The target is a chagasin domain-containing protein of the I42 proteinase inhibitor family, from Pseudomonadota.

Target sequence: MANERATMNFQPAIGEQIVVELPATPGAGVVWSVPPAPAGCTITQIDSKPDNTGIGGTTLQRFTVSCGKPGQIQLRFELKRPWEDTVRAVQPVTIDVK

The binder is a nanobody, numbered sequentially along its chain, and it starts as: QVQLVESGGGLAKPGGSLRLSCVATGTLSGDHTMGWYRQAPGKDRELVAEITRSGSTIYADSVKGRFTISRDDAKNAVYLQMSDLKSEDTAVYYCNILIRLSGIPGRGGAFYWGQGTRVTVSS

Structure prediction before any mutation:
């Protein structure tokens, strides 16, 4: 079964950008996938950076989210090798846009 | 909300220098990381350098040894000293701040961008 991480909770204002940073090992092919953006939201993967606070070989994948209307949105990021069906971890994210 | 204002861009010759400045205004609470990104025409925005509150830095490989990031917490400012400029450094440079939000497991925060300052290095 995939390892489910504790939910990240954000309460941005309309149009405010949040960032989700997730550790991955792309050298081993293990990367986070972006969930489909719900209507009214934009999800963009931006440049990754080294994980200076993690174990060596770890890269922080970074995703920005902004939404144009109020409401609660639930996202699930999945960690896997893209050519495999097995999901290794899940990061739930709840965004309560005010 | 945080506003970021960049300055110091302009035209430089190859081998020249420029110093970019960025001042943050608004509510800055808690731990935050400041940085510089750039976007050349037809390319994605890329990380150039960042500096944490504790002073730890990350540089893109393409600028190591040529660019230096620094911060002044009393002024809520971040600087990018650019030396030995090359034509490939031509881009719009954006100031960025990541404000860590308390109570969020892992790494998440609020992300703010400046309007950008143009740097052109003409051969």
């Amino acid at each position: 079964m995939a390892n489910e991480r504790a939910t990240m909770n954000f309460q941005p204002a309309i149009g405010e950008q949040i960032v989700v940073e997730l550790p991955a090992t792309p050298g081993a092919g293990v990367v986070w996938s972006v969930p489909p953006a719900p209507a009214g939201c934009t999800i963009t993967q931006i440049d990754s950076k080294p994980d200076n606070t993690g174990i060596g070989g770890t890269t922080l994948q970074r995703f920005t989210v902004s939404c144009g209307k109020p409401g609660q949105i639930q996202l699930r990021f999945e960690l896997k090798r893209p050519w495999e069906d097995t999901v290794r971890a899940v990061q739930p994210v709840t965004i309560d846009v005010k | 909300q945080v506003q970021l204002v960049e300055s110091g861009g302009g035209l430089a010759k190859p081998g020249g220098s420029l110093r970019l400045s960025c001042v943050a205004t608004g509510t800055l609470s808690g731990d935050h990381t400041m940085g510089w990104y750039r976007q050349a025409p037809g390319k994605d925005r890329e990380l150039v350098a960042e500096i944490t509150r504790s002073g730890s830095t990350i540089y893109a490989d393409s600028v190591k040894g040529r660019f230096t990031i620094s911060r002044d917490d009393a002024k809520n400012a971040v600087y990018l000293q650019m030396s030995d400029l090359k034509s490939e450094d031509t881009a719009v440079y954006y100031c960025n701040i990541l404000i860590r939000l308390s109570g969020i497991p892992g790494r998440g925060g609020a992300f703010y961008w400046g309007q950008g300052t143009r740097v052109t290095v003409s051969s």

The site consists of target strands and adjoining loops. The binder's CDR3 runs along the strand carrying Q17, V19 and E21, while its CDR2 and framework meet target D47, K49, P50 and R62. All structures here are computed, and each change's effect is inferred from a predicted interface rather than measured. Every step modifies the baseline, the best design so far.

## Step 1: I58Y

Bearing the I58Y substitution, the binder is predicted to bind more strongly. This CDR2 position rests against target K49 and P50 before and after, but a ring plausibly covers them better. Meanwhile, binder R107 trades a hydrogen bond to target T53 for a salt bridge with E21. Y58 enters the baseline.

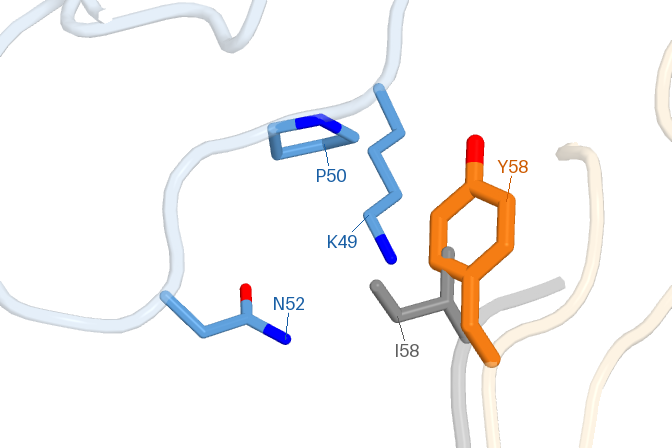
I58Y beside target K49, P50 and N52, with the old side chain gray, the new one orange and target residues blue. In every panel, a dashed line is a polar contact in that particular model; some don't hold up in repeat predictions, and the text doesn't count them.

## Step 2: L98H

Looking at L98H, the predicted binding verdict is unfavorable. Histidine keeps this CDR3 position's contact with target V19, but is probably too polar a partner for valine. Other contacts with target D47, K49 and R62 drop away, and L98 stays.

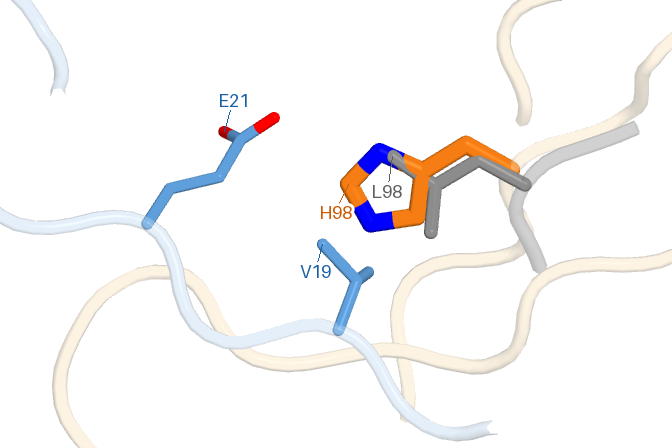
L98H with target V19 and E21.

## Step 3: E50M+F111L

The E50M+F111L form is modelled to grip far less tightly, with no reliable binding arrangement. In the baseline, E50 of CDR2 forms salt bridges with target K49 and R62, while F111 of CDR3 covers Q17, V19, I46 and T64. Losing the charge may be costly, but the pair cannot be separated here.

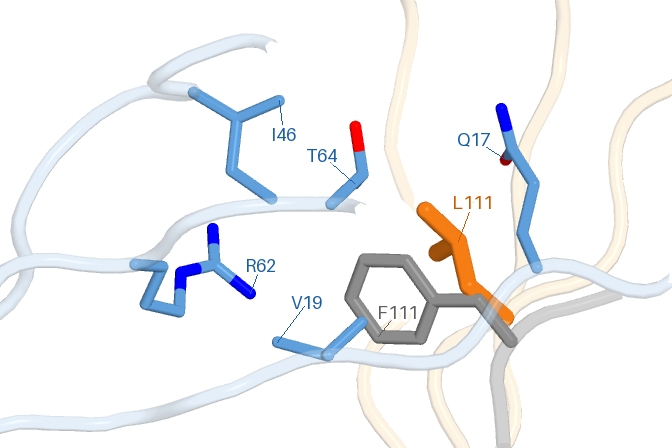
F111L with target Q17, V19, I46, R62 and T64.

## Step 4: G108K

As far as predicted binding goes, G108K is highly detrimental, leaving no credible complex. This CDR3 glycine only grazes target M8, F10 and V19, so its contacts explain little. The loop may need its small size or backbone freedom.

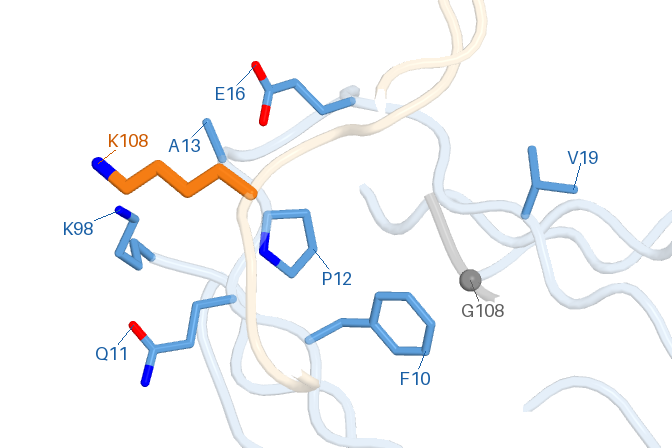
G108K overlaid on the earlier design's pose, with target F10, Q11, P12, A13, E16, V19 and K98.

## Step 5: Y58D

Y58D is expected to leave the binder holding much less tightly, and the model finds no convincing fit. Although aspartate might seem suited to target K49, it probably lacks the nonpolar surface that isoleucine and tyrosine lay against that lysine and P50.

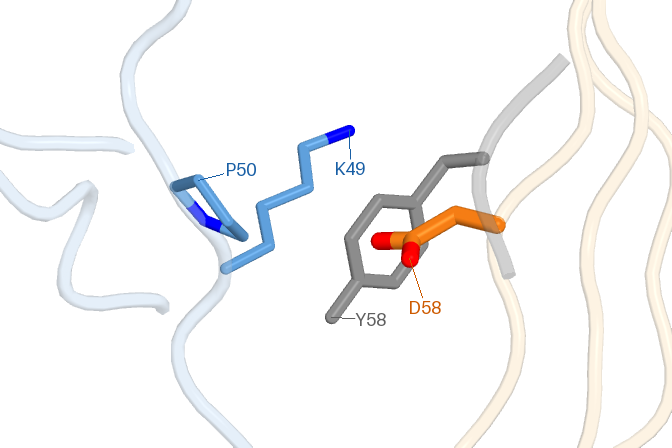
Y58D with target K49 and P50.

## Step 6: P105G

Think of P105G as a predicted upgrade. In CDR3, proline leans on target A6, T7 and M8, which glycine merely brushes. Binder I104 shifts its packing from target M8 to N9 and gains a backbone hydrogen bond there, though binder R107 loses its salt bridge and packing with E21. Added flexibility may let the loop settle better. G105 is carried forward.

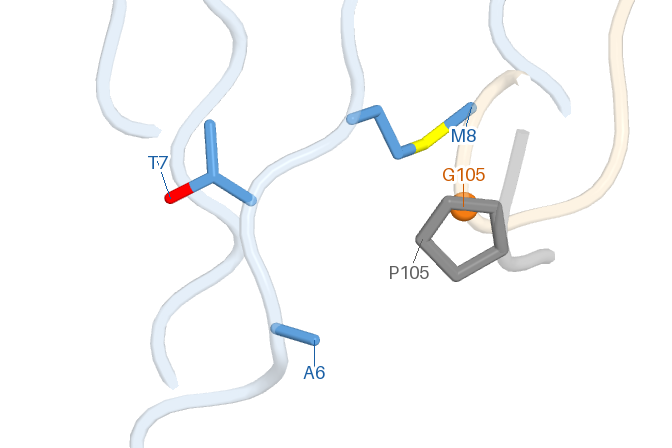
P105G with target A6, T7 and M8.

## Step 7: G109V

With G109V, computed binding is far weaker, and no dependable pose emerges. G109 of CDR3 pairs backbone to backbone with target V19, and a branched side chain may crowd that close approach.

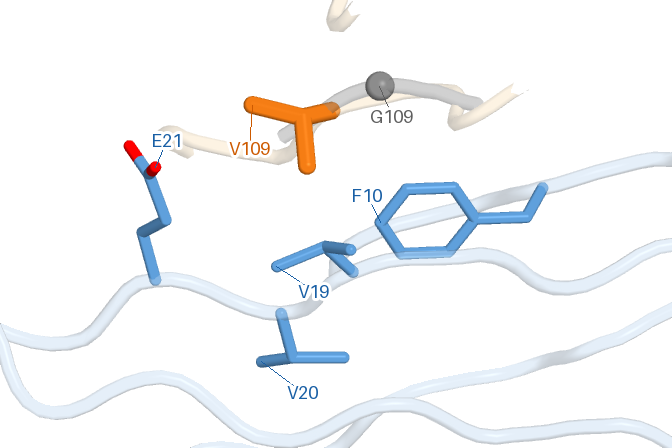
G109V with target F10, V19, V20 and E21.

## Step 8: R107K+G109S

For R107K+G109S, the predicted verdict is strongly unfavorable, without a trustworthy complex. R107 of CDR3 makes a backbone bond to target E21, a salt bridge with D51 and a hydrogen bond to T53, and lies against L60. Lysine may not reproduce that network, or serine may disturb the pairing with V19.

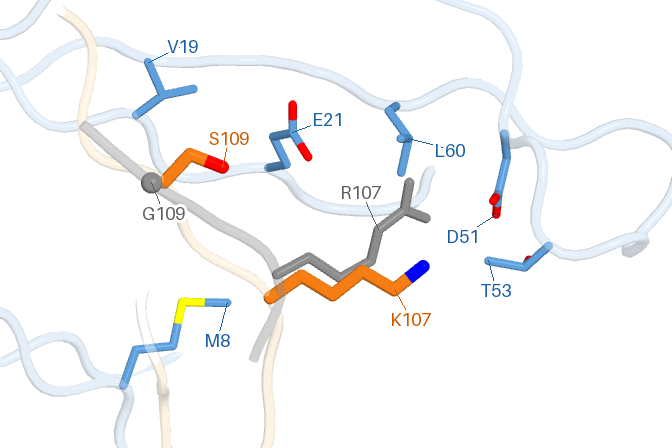
R107K+G109S with target M8, V19, E21, D51, T53 and L60.

## Step 9: G109K

The G109K form is predicted to grip much less tightly, again without a reliable pose. A long, flexible side chain fares like a branched one, suggesting that backbone pairing with target V19 depends on glycine.

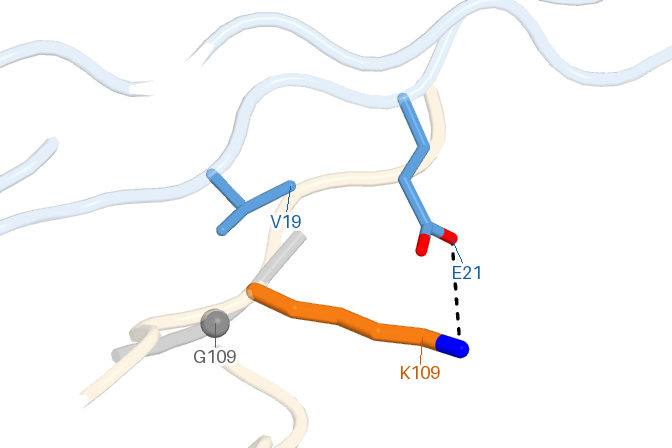
G109K with target V19 and E21.

## Step 10: A110F

For modelled binding, A110F is about neutral. This CDR3 alanine scarcely reaches target Q17 and I18, whereas phenylalanine lies against P12, E16 and I18. Binder I104 also shifts its packing from target N9 back to M8. The added contact brings no clear gain, so A110 stays.

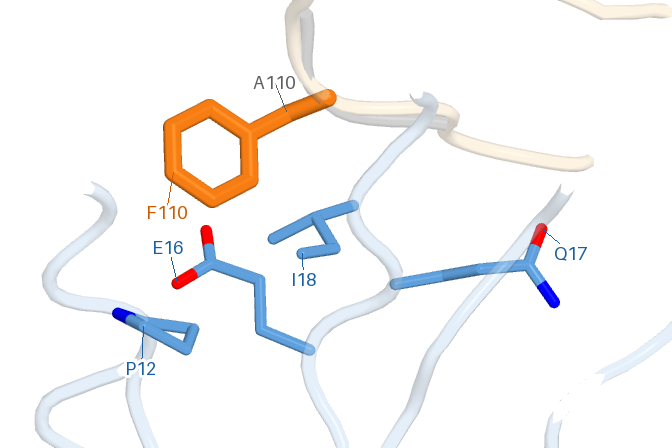
A110F with target P12, E16, Q17 and I18.

## Step 11: F111Y

F111Y leaves the binder much weaker in the prediction. Tyrosine keeps every phenylalanine contact and adds a hydrogen bond to target R62, so contacts do not explain the loss. Perhaps the hydroxyl fits poorly in this partly nonpolar space.

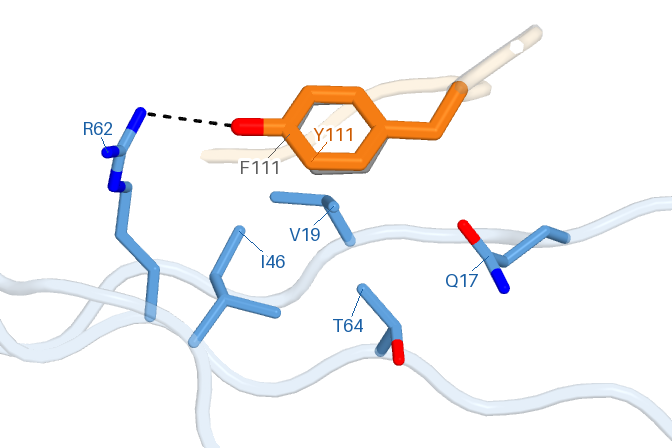
F111Y with target Q17, V19, I46, R62 and T64.

## Step 12: L98E

Think of L98E as a large predicted downgrade, with no credible docking. Glutamate replaces the leucine against target V19 with a charge. Together with histidine, it suggests that this position needs a hydrophobic side chain.

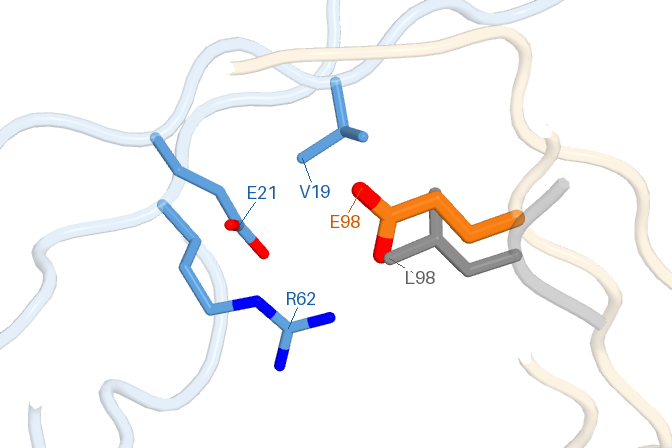
L98E with target V19, E21 and R62.

## Step 13: R100G

Bearing R100G, the binder is computed to bind far less strongly and has no dependable placement. This CDR3 arginine forms a salt bridge with target E21, though it also sits near the positive K49. Losing the bridge, and perhaps loosening the loop, appears to outweigh any relief from repulsion.

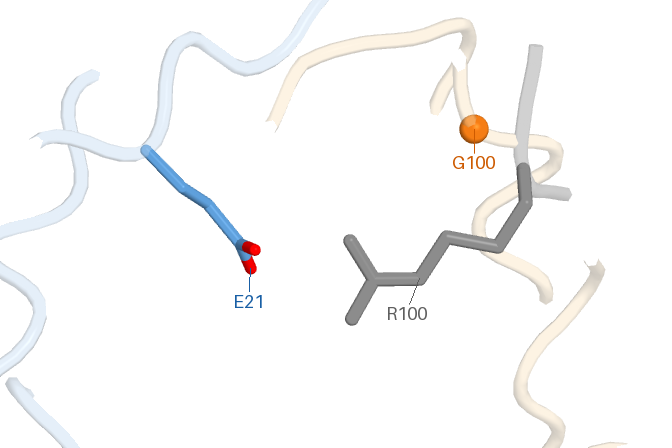
R100G with target E21.

## Step 14: R100A+R107E

Looking at R100A+R107E, the computed verdict is very unfavorable, with no convincing complex. The binder gives up the arginines that bridge to target E21 and D51 and puts a negative charge near those acids. Either change could account for the loss.

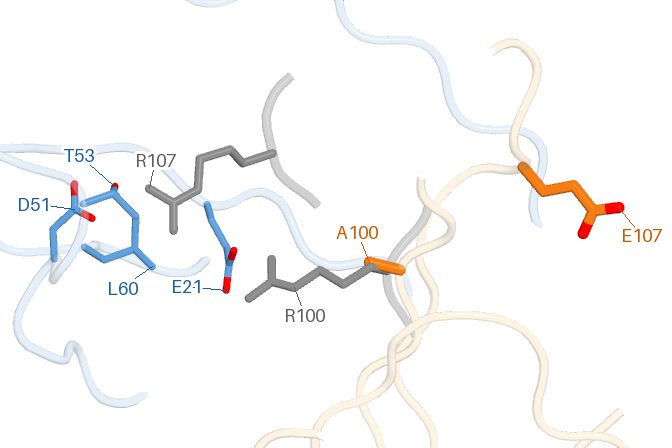
R100A+R107E overlaid on the earlier design's pose, with target E21, D51, T53 and L60.

## Step 15: F111W

The F111W form is expected to grip far less tightly. Tryptophan keeps the backbone bond to target Q17 and touches V19 and I46, but no longer packs against Q17 or T64. Binder L47 also loses its packing with target D47. As with tyrosine, exceeding phenylalanine's size may be the problem.

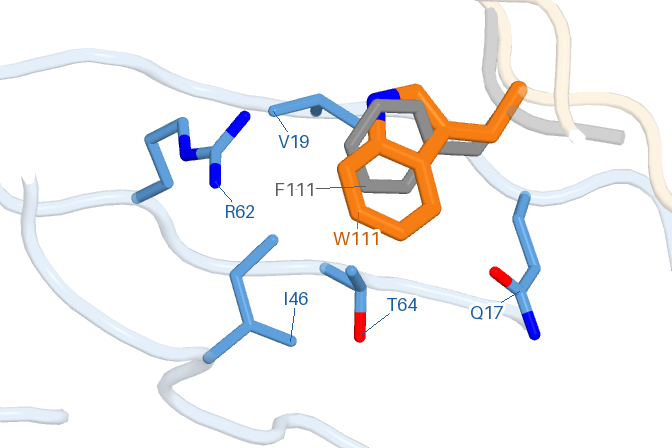
F111W with target Q17, V19, I46, R62 and T64.

## Step 16: L101I+F111L

For predicted binding, L101I+F111L is beneficial. In CDR3, I101 largely withdraws from target F10, while L111 keeps Q17 and V19 but releases I46 and T64. Framework Y37 gains packing and a hydrogen bond to the backbone of target D47, binder Q1 replaces Y112 in bonding to target E16, and binder R100 no longer crowds target K49.

The binder may be seating itself better, though neither change can be credited alone. Both enter the baseline. Since leucine is accommodated here, E50M becomes the likelier cause of the loss in step 3.

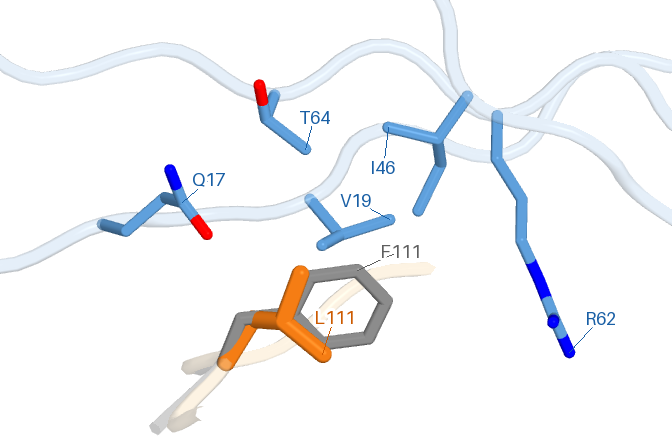
F111L with target Q17, V19, I46, R62 and T64.

## Step 17: E50W+L111M

E50W+L111M leaves the binder holding much less tightly in the model. Tryptophan still touches target K49 but forfeits the salt bridges with K49 and R62. Methionine keeps the backbone bond to target Q17 while moving its packing from Q17 to I46, and the new hydrogen bonds from binder Q1 and Y37 vanish. The lost charge is a plausible cause, but it is not isolated. The baseline stands.

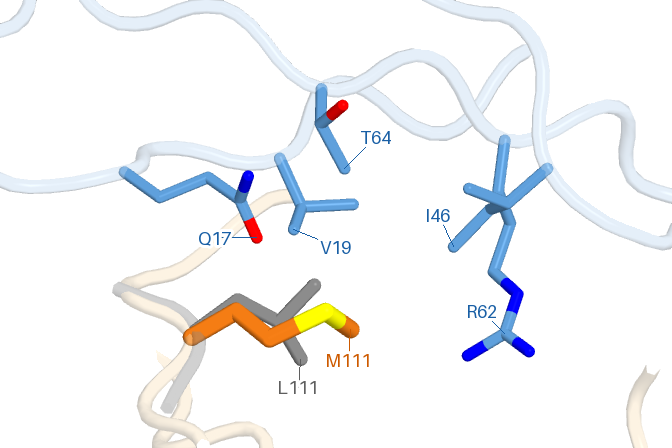
L111M with target Q17, V19, I46, R62 and T64.

## What the target wants

The best design carries I58Y+L101I+P105G+F111L. It is predicted to bind far better than the start, with a confidently modelled interface.

Its sequence is: QVQLVESGGGLAKPGGSLRLSCVATGTLSGDHTMGWYRQAPGKDRELVAEITRSGSTYYADSVKGRFTISRDDAKNAVYLQMSDLKSEDTAVYYCNILIRISGIGGRGGALYWGQGTRVTVSS

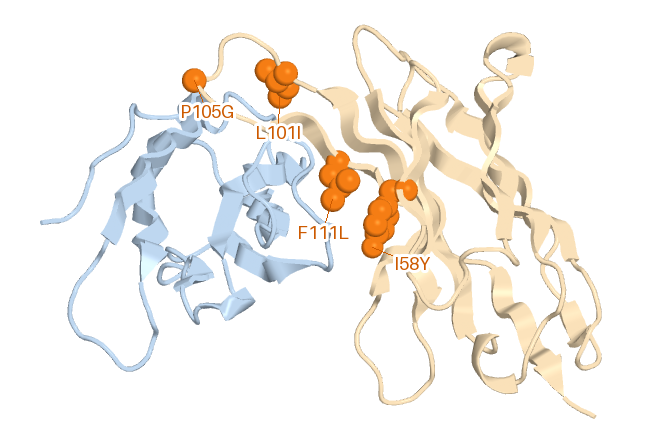
The final complex, target pale blue and binder pale orange, with side chains that differ from the start as orange spheres.

The predictions favor a CDR3 that pairs its backbone with the target, through binder positions 104, 107, 109 and 111 to target N9, E21, V19 and Q17. They favor glycine at 105, 108 and 109, while 110 tolerates a ring without clear benefit.

Around target V19, they favor leucine at binder 98 and a moderately sized hydrophobe at 111, best seen as leucine together with I101. Tyrosine at binder 58 suits target K49 and P50. The favored charges are complementary: binder R100 for target E21, R107 for D51, and E50 for K49 and R62, although the last two binder residues were altered only alongside other changes.

The predictions argue against polar residues at binder 98, aspartate at 58, lysine at 108, side chains at 109, tyrosine or tryptophan at 111, and giving up those salt bridges.